A nanobody against SecB from Lactiplantibacillus plantarum

How do you hold on to a protein surface that is greasy in one place and polar right beside it? On this face of the protein-export chaperone SecB from Lactiplantibacillus plantarum, leucine, methionine and aromatic side chains lie among amides and charged groups. A binder has to cover the hydrocarbon while leaving the polar atoms with partners, either its own or water. Our binder is a nanobody of 115 residues, numbered sequentially along the chain, as is the target. Every structure and binding effect we discuss is a computed prediction, and nothing has been measured.

Here is the target: MEHTNGPVIKFQGYRIKKIKYNLYTPDDFNTKISDEGTEKLSFSISLSDDHKVGQVEMKTGFSNESNFQIGEVSVIGQFNINPSVTEREQIKMYLSQNGAAMLYPYVRVITSMITALDKGNVSILKTVNFTEFSE

And here is the starting nanobody: QVQLQESGGGLVQAGGSLRLSCAVSGITSPAEAMYWYRQAPGKQRELVAIIFPDGVASYADSAKGRFTISRDNTKNTVYLQMDNLKPEDTAVYYCNAYHSGSNYWGQGTQVTVSS

The predicted pose of the binder on its target:
Amino acid sequence: MEHTNGPVIKFQGYRIKKIKYNLYTPDDFNTKISDEGTEKLSFSISLSDDHKVGQVEMKTGFSNESNFQIGEVSVIGQFNINPSVTEREQIKMYLSQNGAAMLYPYVRVITSMITALDKGNVSILKTVNFTEFSE
Amino acid sequence: QVQLQESGGGLVQAGGSLRLSCAVSGITSPAEAMYWYRQAPGKQRELVAIIFPDGVASYADSAKGRFTISRDNTKNTVYLQMDNLKPEDTAVYYCNAYHSGSNYWGQGTQVTVSS
């Protein structure tokens, strides 16, 4: 169902619920990676009793193989629900579709930043000479 | 205009396999998310799987271990490989794409699993 007065859900922002990032010995790391296998992305939906606010919680695991570290991030996105949409199952479908799609880029950036912390290479902006700008 | 076309459905015996495809036309960049849903007669439409542009996927409990979603961004196509099919997998399967703030639906493809 489409609504001419705005989107069914409106993204309000996210909060990080959990960051876990552990160093392991090489043997323990190899065991954990072997046992856990493929990437583990999951998400869940919750809706306030008055149907005004929805949440998408997205959880993902990741690893930094060069440093024997395994991490997990859990992020909660908050969404306001258009008052003209009252059917619970329809709201949940929009949260699982549009809500998940809106939240995922943030989860991806957060996991990328965490894995980058251990590199030791730092990108420093070059000095720029602004006196050469022409007006 | 954005259009989605499913294919690959059909009749298969329990234990068999099918591969569904959904081609997306009318977009110039990959959809921010691609989905497979299904709807059995008399039941509500349910999510089966979701995949993001980097290939990361998530599955409903009923699909885990048996179904694999994948995508080819150069063809703007999403796939659902369905293995070890059961009669309860019988449904119309719908493709959905989230792109530029909107969701787009295909017309669906019938999957029928006989016992």

In the starting model, the binder's CDR2 covers the target's L41, F43 and Y104 and reaches its R108. The binder's CDR1, CDR3 and framework meet a helical stretch from M93 to A101 of the target. We compare each variant with the reference, meaning the best design so far, which at first is this one.

We begin with Y35W in CDR1, and the modelled interaction gets much weaker. The binder's tyrosine lies against the target's Q97 and hydrogen-bonds to its backbone. With tryptophan, the nanobody has no reliable placement on the target, so we have no new contacts to read. A plausible explanation is that the broader indole does not fit in the space beside Q97.

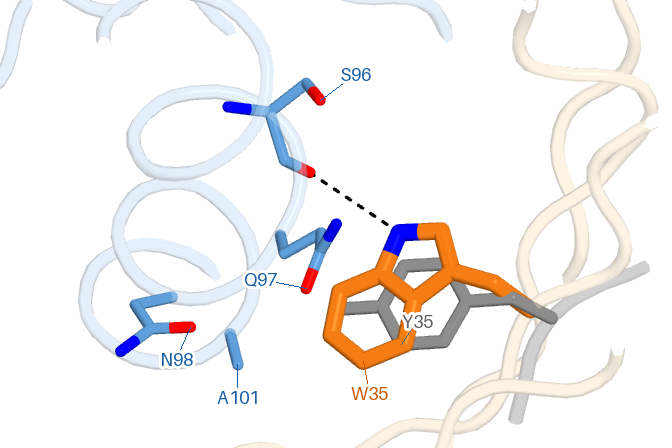
Y35W beside the target's S96, Q97, N98 and A101, with the old side chain in gray, the new one in orange and target residues in blue. Dashes in these pictures mark polar contacts in a single prediction; the text goes by what most predictions agree on, which may be fewer bonds.

Next comes D54N/A57S in CDR2, a far poorer predicted binder. In the reference, the binder's D54 rests against the target's Y104 and R108, making a hydrogen bond to the tyrosine and a salt bridge to the arginine, while A57 only grazes the target's L41. The variant's binding geometry is uncertain. Asparagine keeps the shape of aspartate but drops its charge, which makes it the natural suspect, though we cannot separate it from the serine.

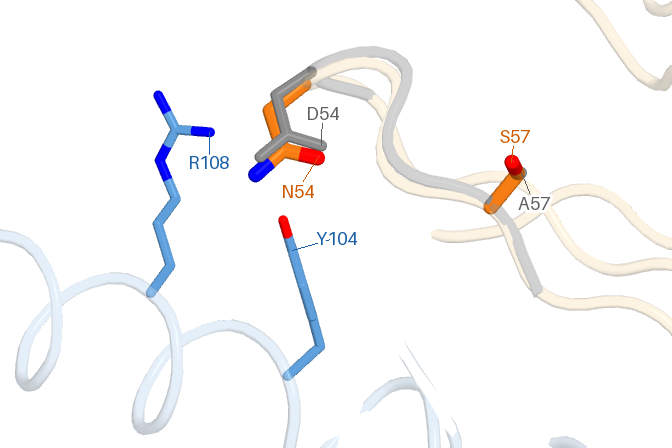
D54N/A57S laid onto the earlier design's pose, with the target's Y104 and R108.

At the base of CDR3, N96Y is predicted to diminish binding sharply. The binder's asparagine just brushes the target's Q97, and with tyrosine there no convincing complex emerges. So a residue that makes little contact need not have free space around it. The ring probably crowds either the target's helix or its own neighbours in the nanobody.

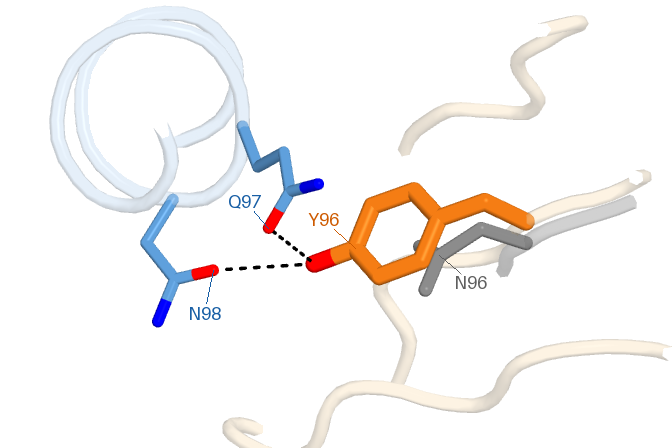
N96Y near the target's Q97 and N98.

Further along CDR3, Y98E is expected to hurt a great deal. The binder's tyrosine lies over the target's N98 and A101, whereas the glutamate variant finds no dependable position. An aromatic face can cover an amide and a methyl group quite comfortably. Glutamate offers less surface and is costly to take out of water, and either could account for the loss.

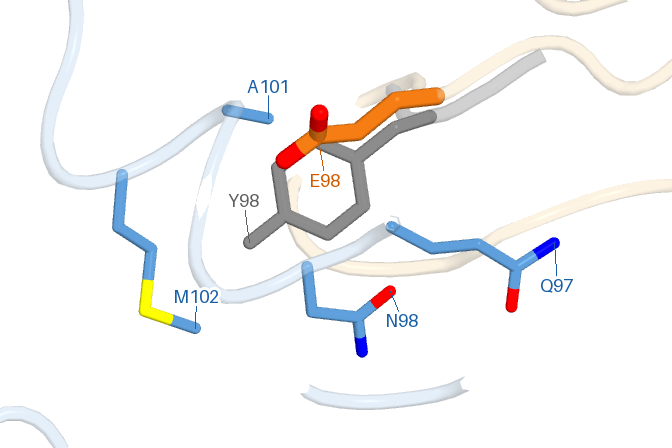
Y98E laid onto the earlier design's pose, with the target's Q97, N98, A101 and M102.

With V56T/Y98Q, the modelled interaction becomes far weaker. The binder's V56, in CDR2, nestles against the target's L41 and Y104, and threonine swaps one of its methyl groups for a hydroxyl. Glutamine, meanwhile, removes the ring from the target's N98 and A101. We cannot trust the resulting arrangement, and either replacement could be responsible, since each trades nonpolar surface for a polar group.

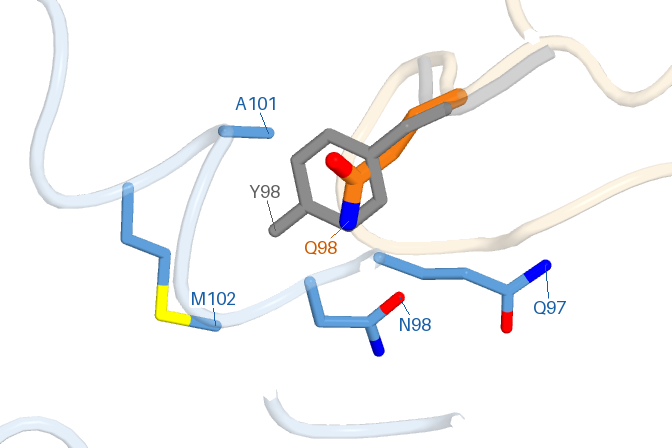
Y98Q laid onto the earlier design's pose, with the target's Q97, N98, A101 and M102.

Now take Y98F/N103F, both in CDR3, which is predicted to cut binding severely. Phenylalanine keeps a ring at binder position 98, but at 103 it removes an amide that hydrogen-bonds to the target's N98. The model cannot place this variant with confidence. The lost bond, the added bulk or the missing tyrosine hydroxyl might each matter, so we cannot assume that any aromatic residue will do at 98.

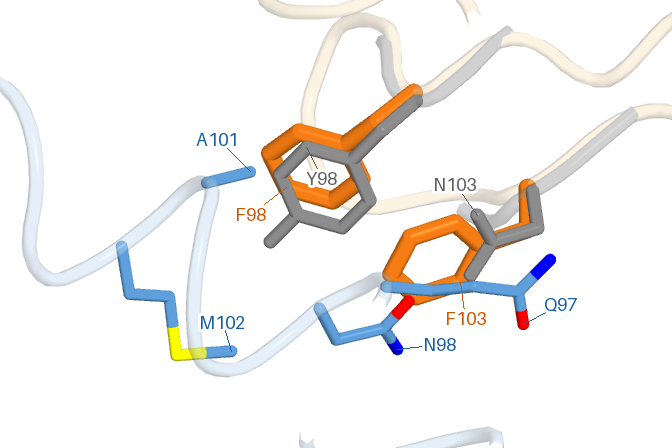
Y98F/N103F laid onto the earlier design's pose, with the target's Q97, N98, A101 and M102.

Back in CDR2, I50E/V56N makes a much poorer predicted binder. The binder's I50 normally leans on the target's F43, and V56 on its L41 and Y104. With a carboxylate and an amide in their places, no well-defined complex forms in the model. This is what we would expect if the patch needs a hydrocarbon cover, although the pair does not tell us which position is more sensitive.

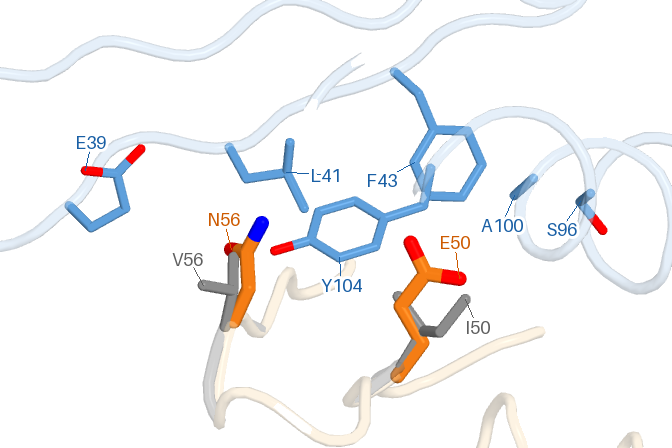
I50E/V56N laid onto the earlier design's pose, with the target's E39, L41, F43, S96, A100 and Y104.

A57F/S58R, at the end of the same loop, is expected to hurt badly. The binder's A57 has only a glancing contact with the target's L41, but S58 sits against L41 and F43 and hydrogen-bonds to the L41 backbone. The variant leaves the nanobody's position unresolved. Both newcomers are much larger than what they replace, so crowding is a reasonable guess, and arginine also brings a charge to a greasy spot.

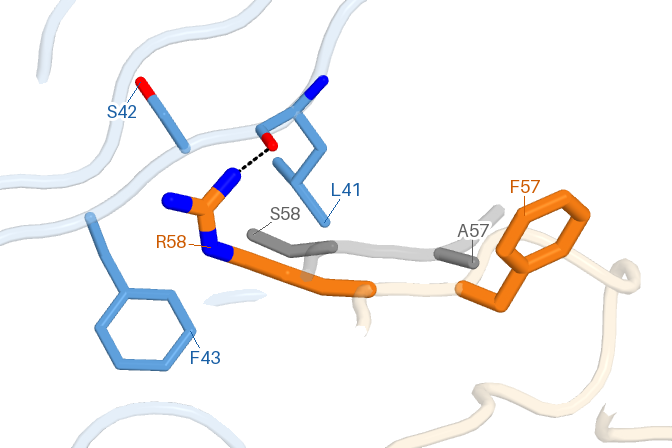
A57F/S58R by the target's L41, S42 and F43.

For Y35G/S58A, spanning CDR1 and CDR2, the modelled interaction gets stronger, and this becomes the reference. Notice what it gives up. Glycine makes no lasting contact with the target, and alanine loses the bond to the target's L41 backbone while still touching L41 and F43. Elsewhere, the binder's Y37 gains a hydrogen bond to the target's S96, and its F52 gains contact with the target's M58 and A100. Perhaps removing the ring lets the surfaces settle together, or perhaps a methyl suits the hydrophobic patch better than a hydroxyl. We cannot assign the credit.

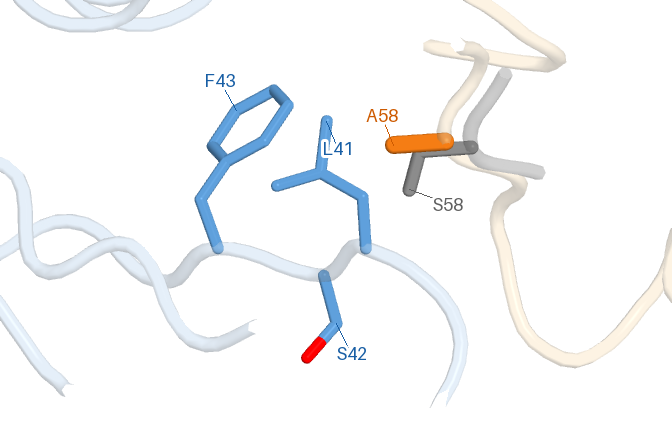
S58A by the target's L41, S42 and F43.

On that new background, I50L/D54R is predicted to diminish binding greatly. In this reference the binder's I50 meets the target's F43, and D54 touches and hydrogen-bonds to its Y104. No credible binding mode remains in the variant. Leucine shifts a branch point, which could disturb the fit, while arginine puts a positive charge near the target's R108. Repulsion is an attractive explanation, but the replacements arrive together.

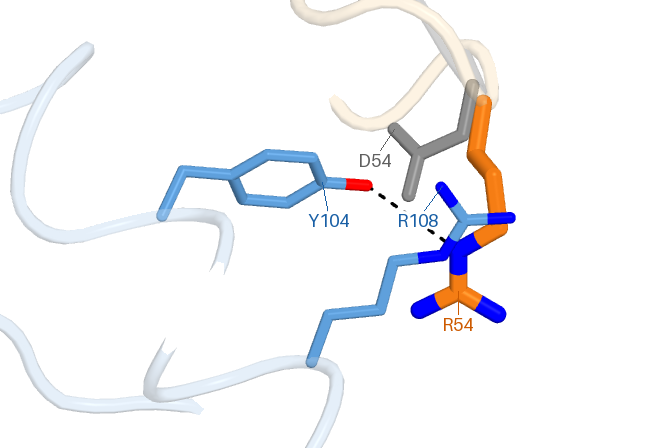
D54R near the target's Y104 and R108.

F52R/Y98F, in CDR2 and CDR3, gives a far weaker modelled interaction. The binder's F52 lies among the target's L41, M58, A100 and Y104, and its Y98 now covers the target's Q97, N98 and A101. The variant cannot be positioned reliably. Burying arginine in the largely nonpolar surroundings of F52 looks expensive, but Y98F again comes with a companion, so its own effect stays unknown.

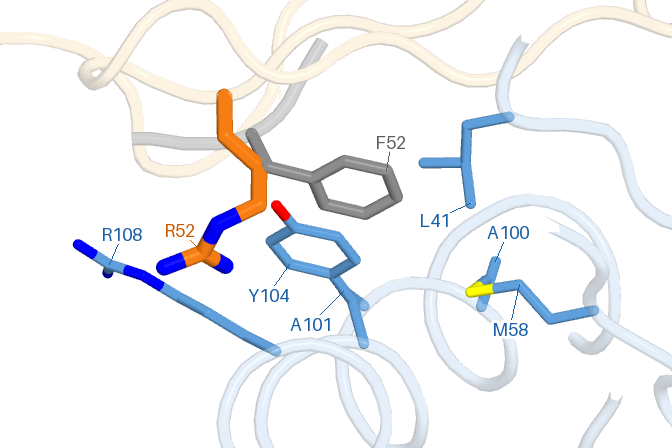
F52R among the target's L41, M58, A100, A101, Y104 and R108.

What about F52L/D54S in CDR2? It is a much poorer predicted binder. Leucine keeps binder position 52 hydrophobic but lacks the flat ring that spans the target's L41, M58, A100 and Y104. Serine is shorter than aspartate and uncharged, and may not reach Y104. The complex is too uncertain to inspect, so lost packing, a lost polar contact or both remain possible.

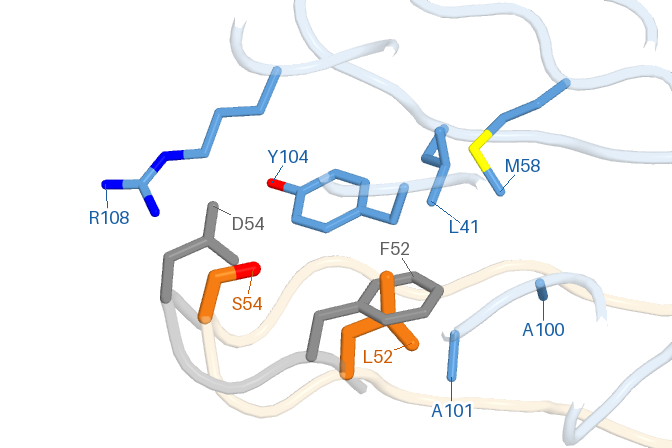
F52L/D54S among the target's L41, M58, A100, A101, Y104 and R108.

G35T/S100N, in CDR1 and CDR3, is predicted to boost binding, and we carry both replacements forward. Threonine lightly touches the target's Q97, where glycine had no steady contact, and binder position 100 makes no persistent contact before or after. Some interactions even disappear: the binder's Y37 loses its bond to the target's S96, L47 leaves the target's F43, and F52 leaves its M58. The contacts do not explain this gain. Threonine may steady the nanobody's strand better than glycine, but that is conjecture.

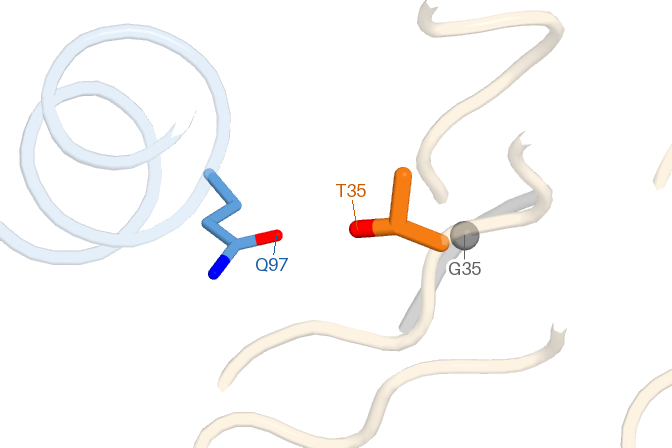
G35T next to the target's Q97.

N96S, on its own in CDR3, is expected to help, and it joins the reference. Where the binder's asparagine only skimmed the target's Q97, serine hydrogen-bonds to it. The binder's T35 now bonds to Q97 too, its Y37 stops doing so, and its N103 gains contact with the target's Y94. The shorter side chain seems to let the glutamine find a better set of partners. That also fits the large predicted loss with tyrosine here, since both suggest that space is tight.

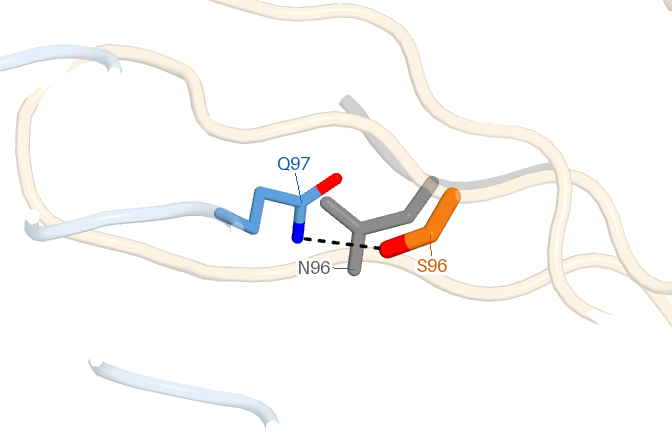
N96S next to the target's Q97.

With A58S/S96N, which restores the starting residues at both positions, the modelled interaction gets weaker, so the reference stands. The binder's S58 recovers its bond to the target's L41 backbone, and its Y37 and N103 gain bonds to the target's Q97. But binder positions 35 and 96 lose their bonds to Q97, and the binder's Y98 no longer rests on it. Undoing N96S could be enough to explain the decline, so we still have no separate verdict on position 58. Newly formed hydrogen bonds evidently do not guarantee a better prediction.

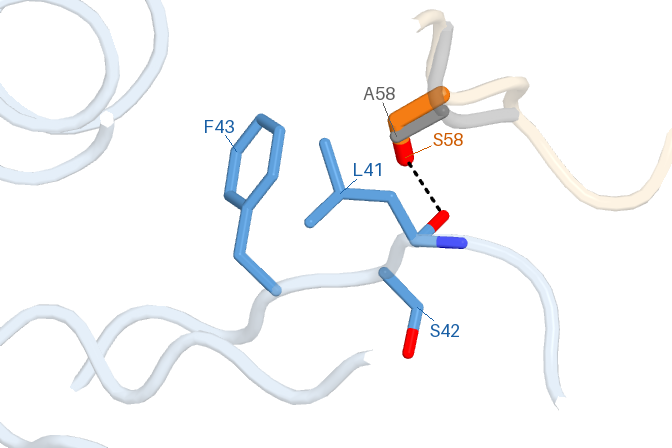
A58S by the target's L41, S42 and F43.

The best design overall is therefore Y35T/S58A/N96S/S100N, a far better predicted binder than the start, with a confidently modelled interface.

Its sequence is: QVQLQESGGGLVQAGGSLRLSCAVSGITSPAEAMTWYRQAPGKQRELVAIIFPDGVAAYADSAKGRFTISRDNTKNTVYLQMDNLKPEDTAVYYCSAYHNGSNYWGQGTQVTVSS

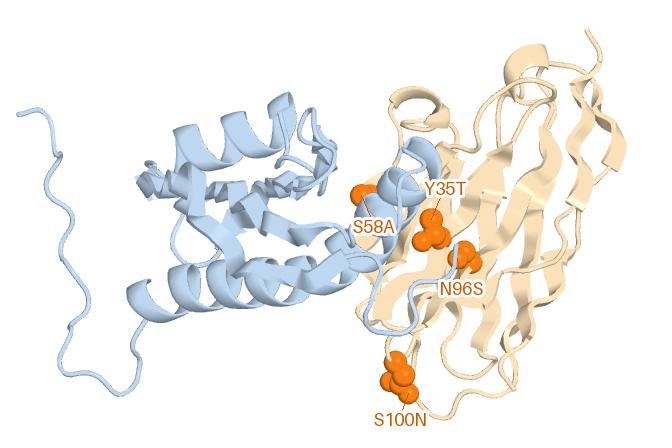
The whole final complex, with the target in pale blue, the binder in pale orange and the side chains that differ from the start as orange spheres.

So what does this target want? Over its L41, F43, A100 and Y104, the predictions favor a fitted hydrophobic cover, made of the binder's I50, aromatic F52, V56 and a small residue at 58, here alanine. At the edge, they favor keeping the binder's D54, which hydrogen-bonds to the target's Y104 and pairs with its R108. Most of the evidence for these positions comes from paired replacements, so it speaks for the group more firmly than for any member.

Around the target's Q97, the predictions favor small hydroxyl-bearing partners, the binder's T35 and S96, with the best support for the serine. They also favor keeping the binder's Y98 across the target's Q97, N98 and A101, and its N103 against the target's Y94 and N98. The framework completes the modelled interface, with Y37, R45 and W105 on the target's M93 and Q44 on its E89, though none of these is varied. What the predictions advise against is tryptophan at binder position 35, tyrosine at 96, glutamate at 98 and, more tentatively, charged or bulky newcomers over the hydrophobic patch.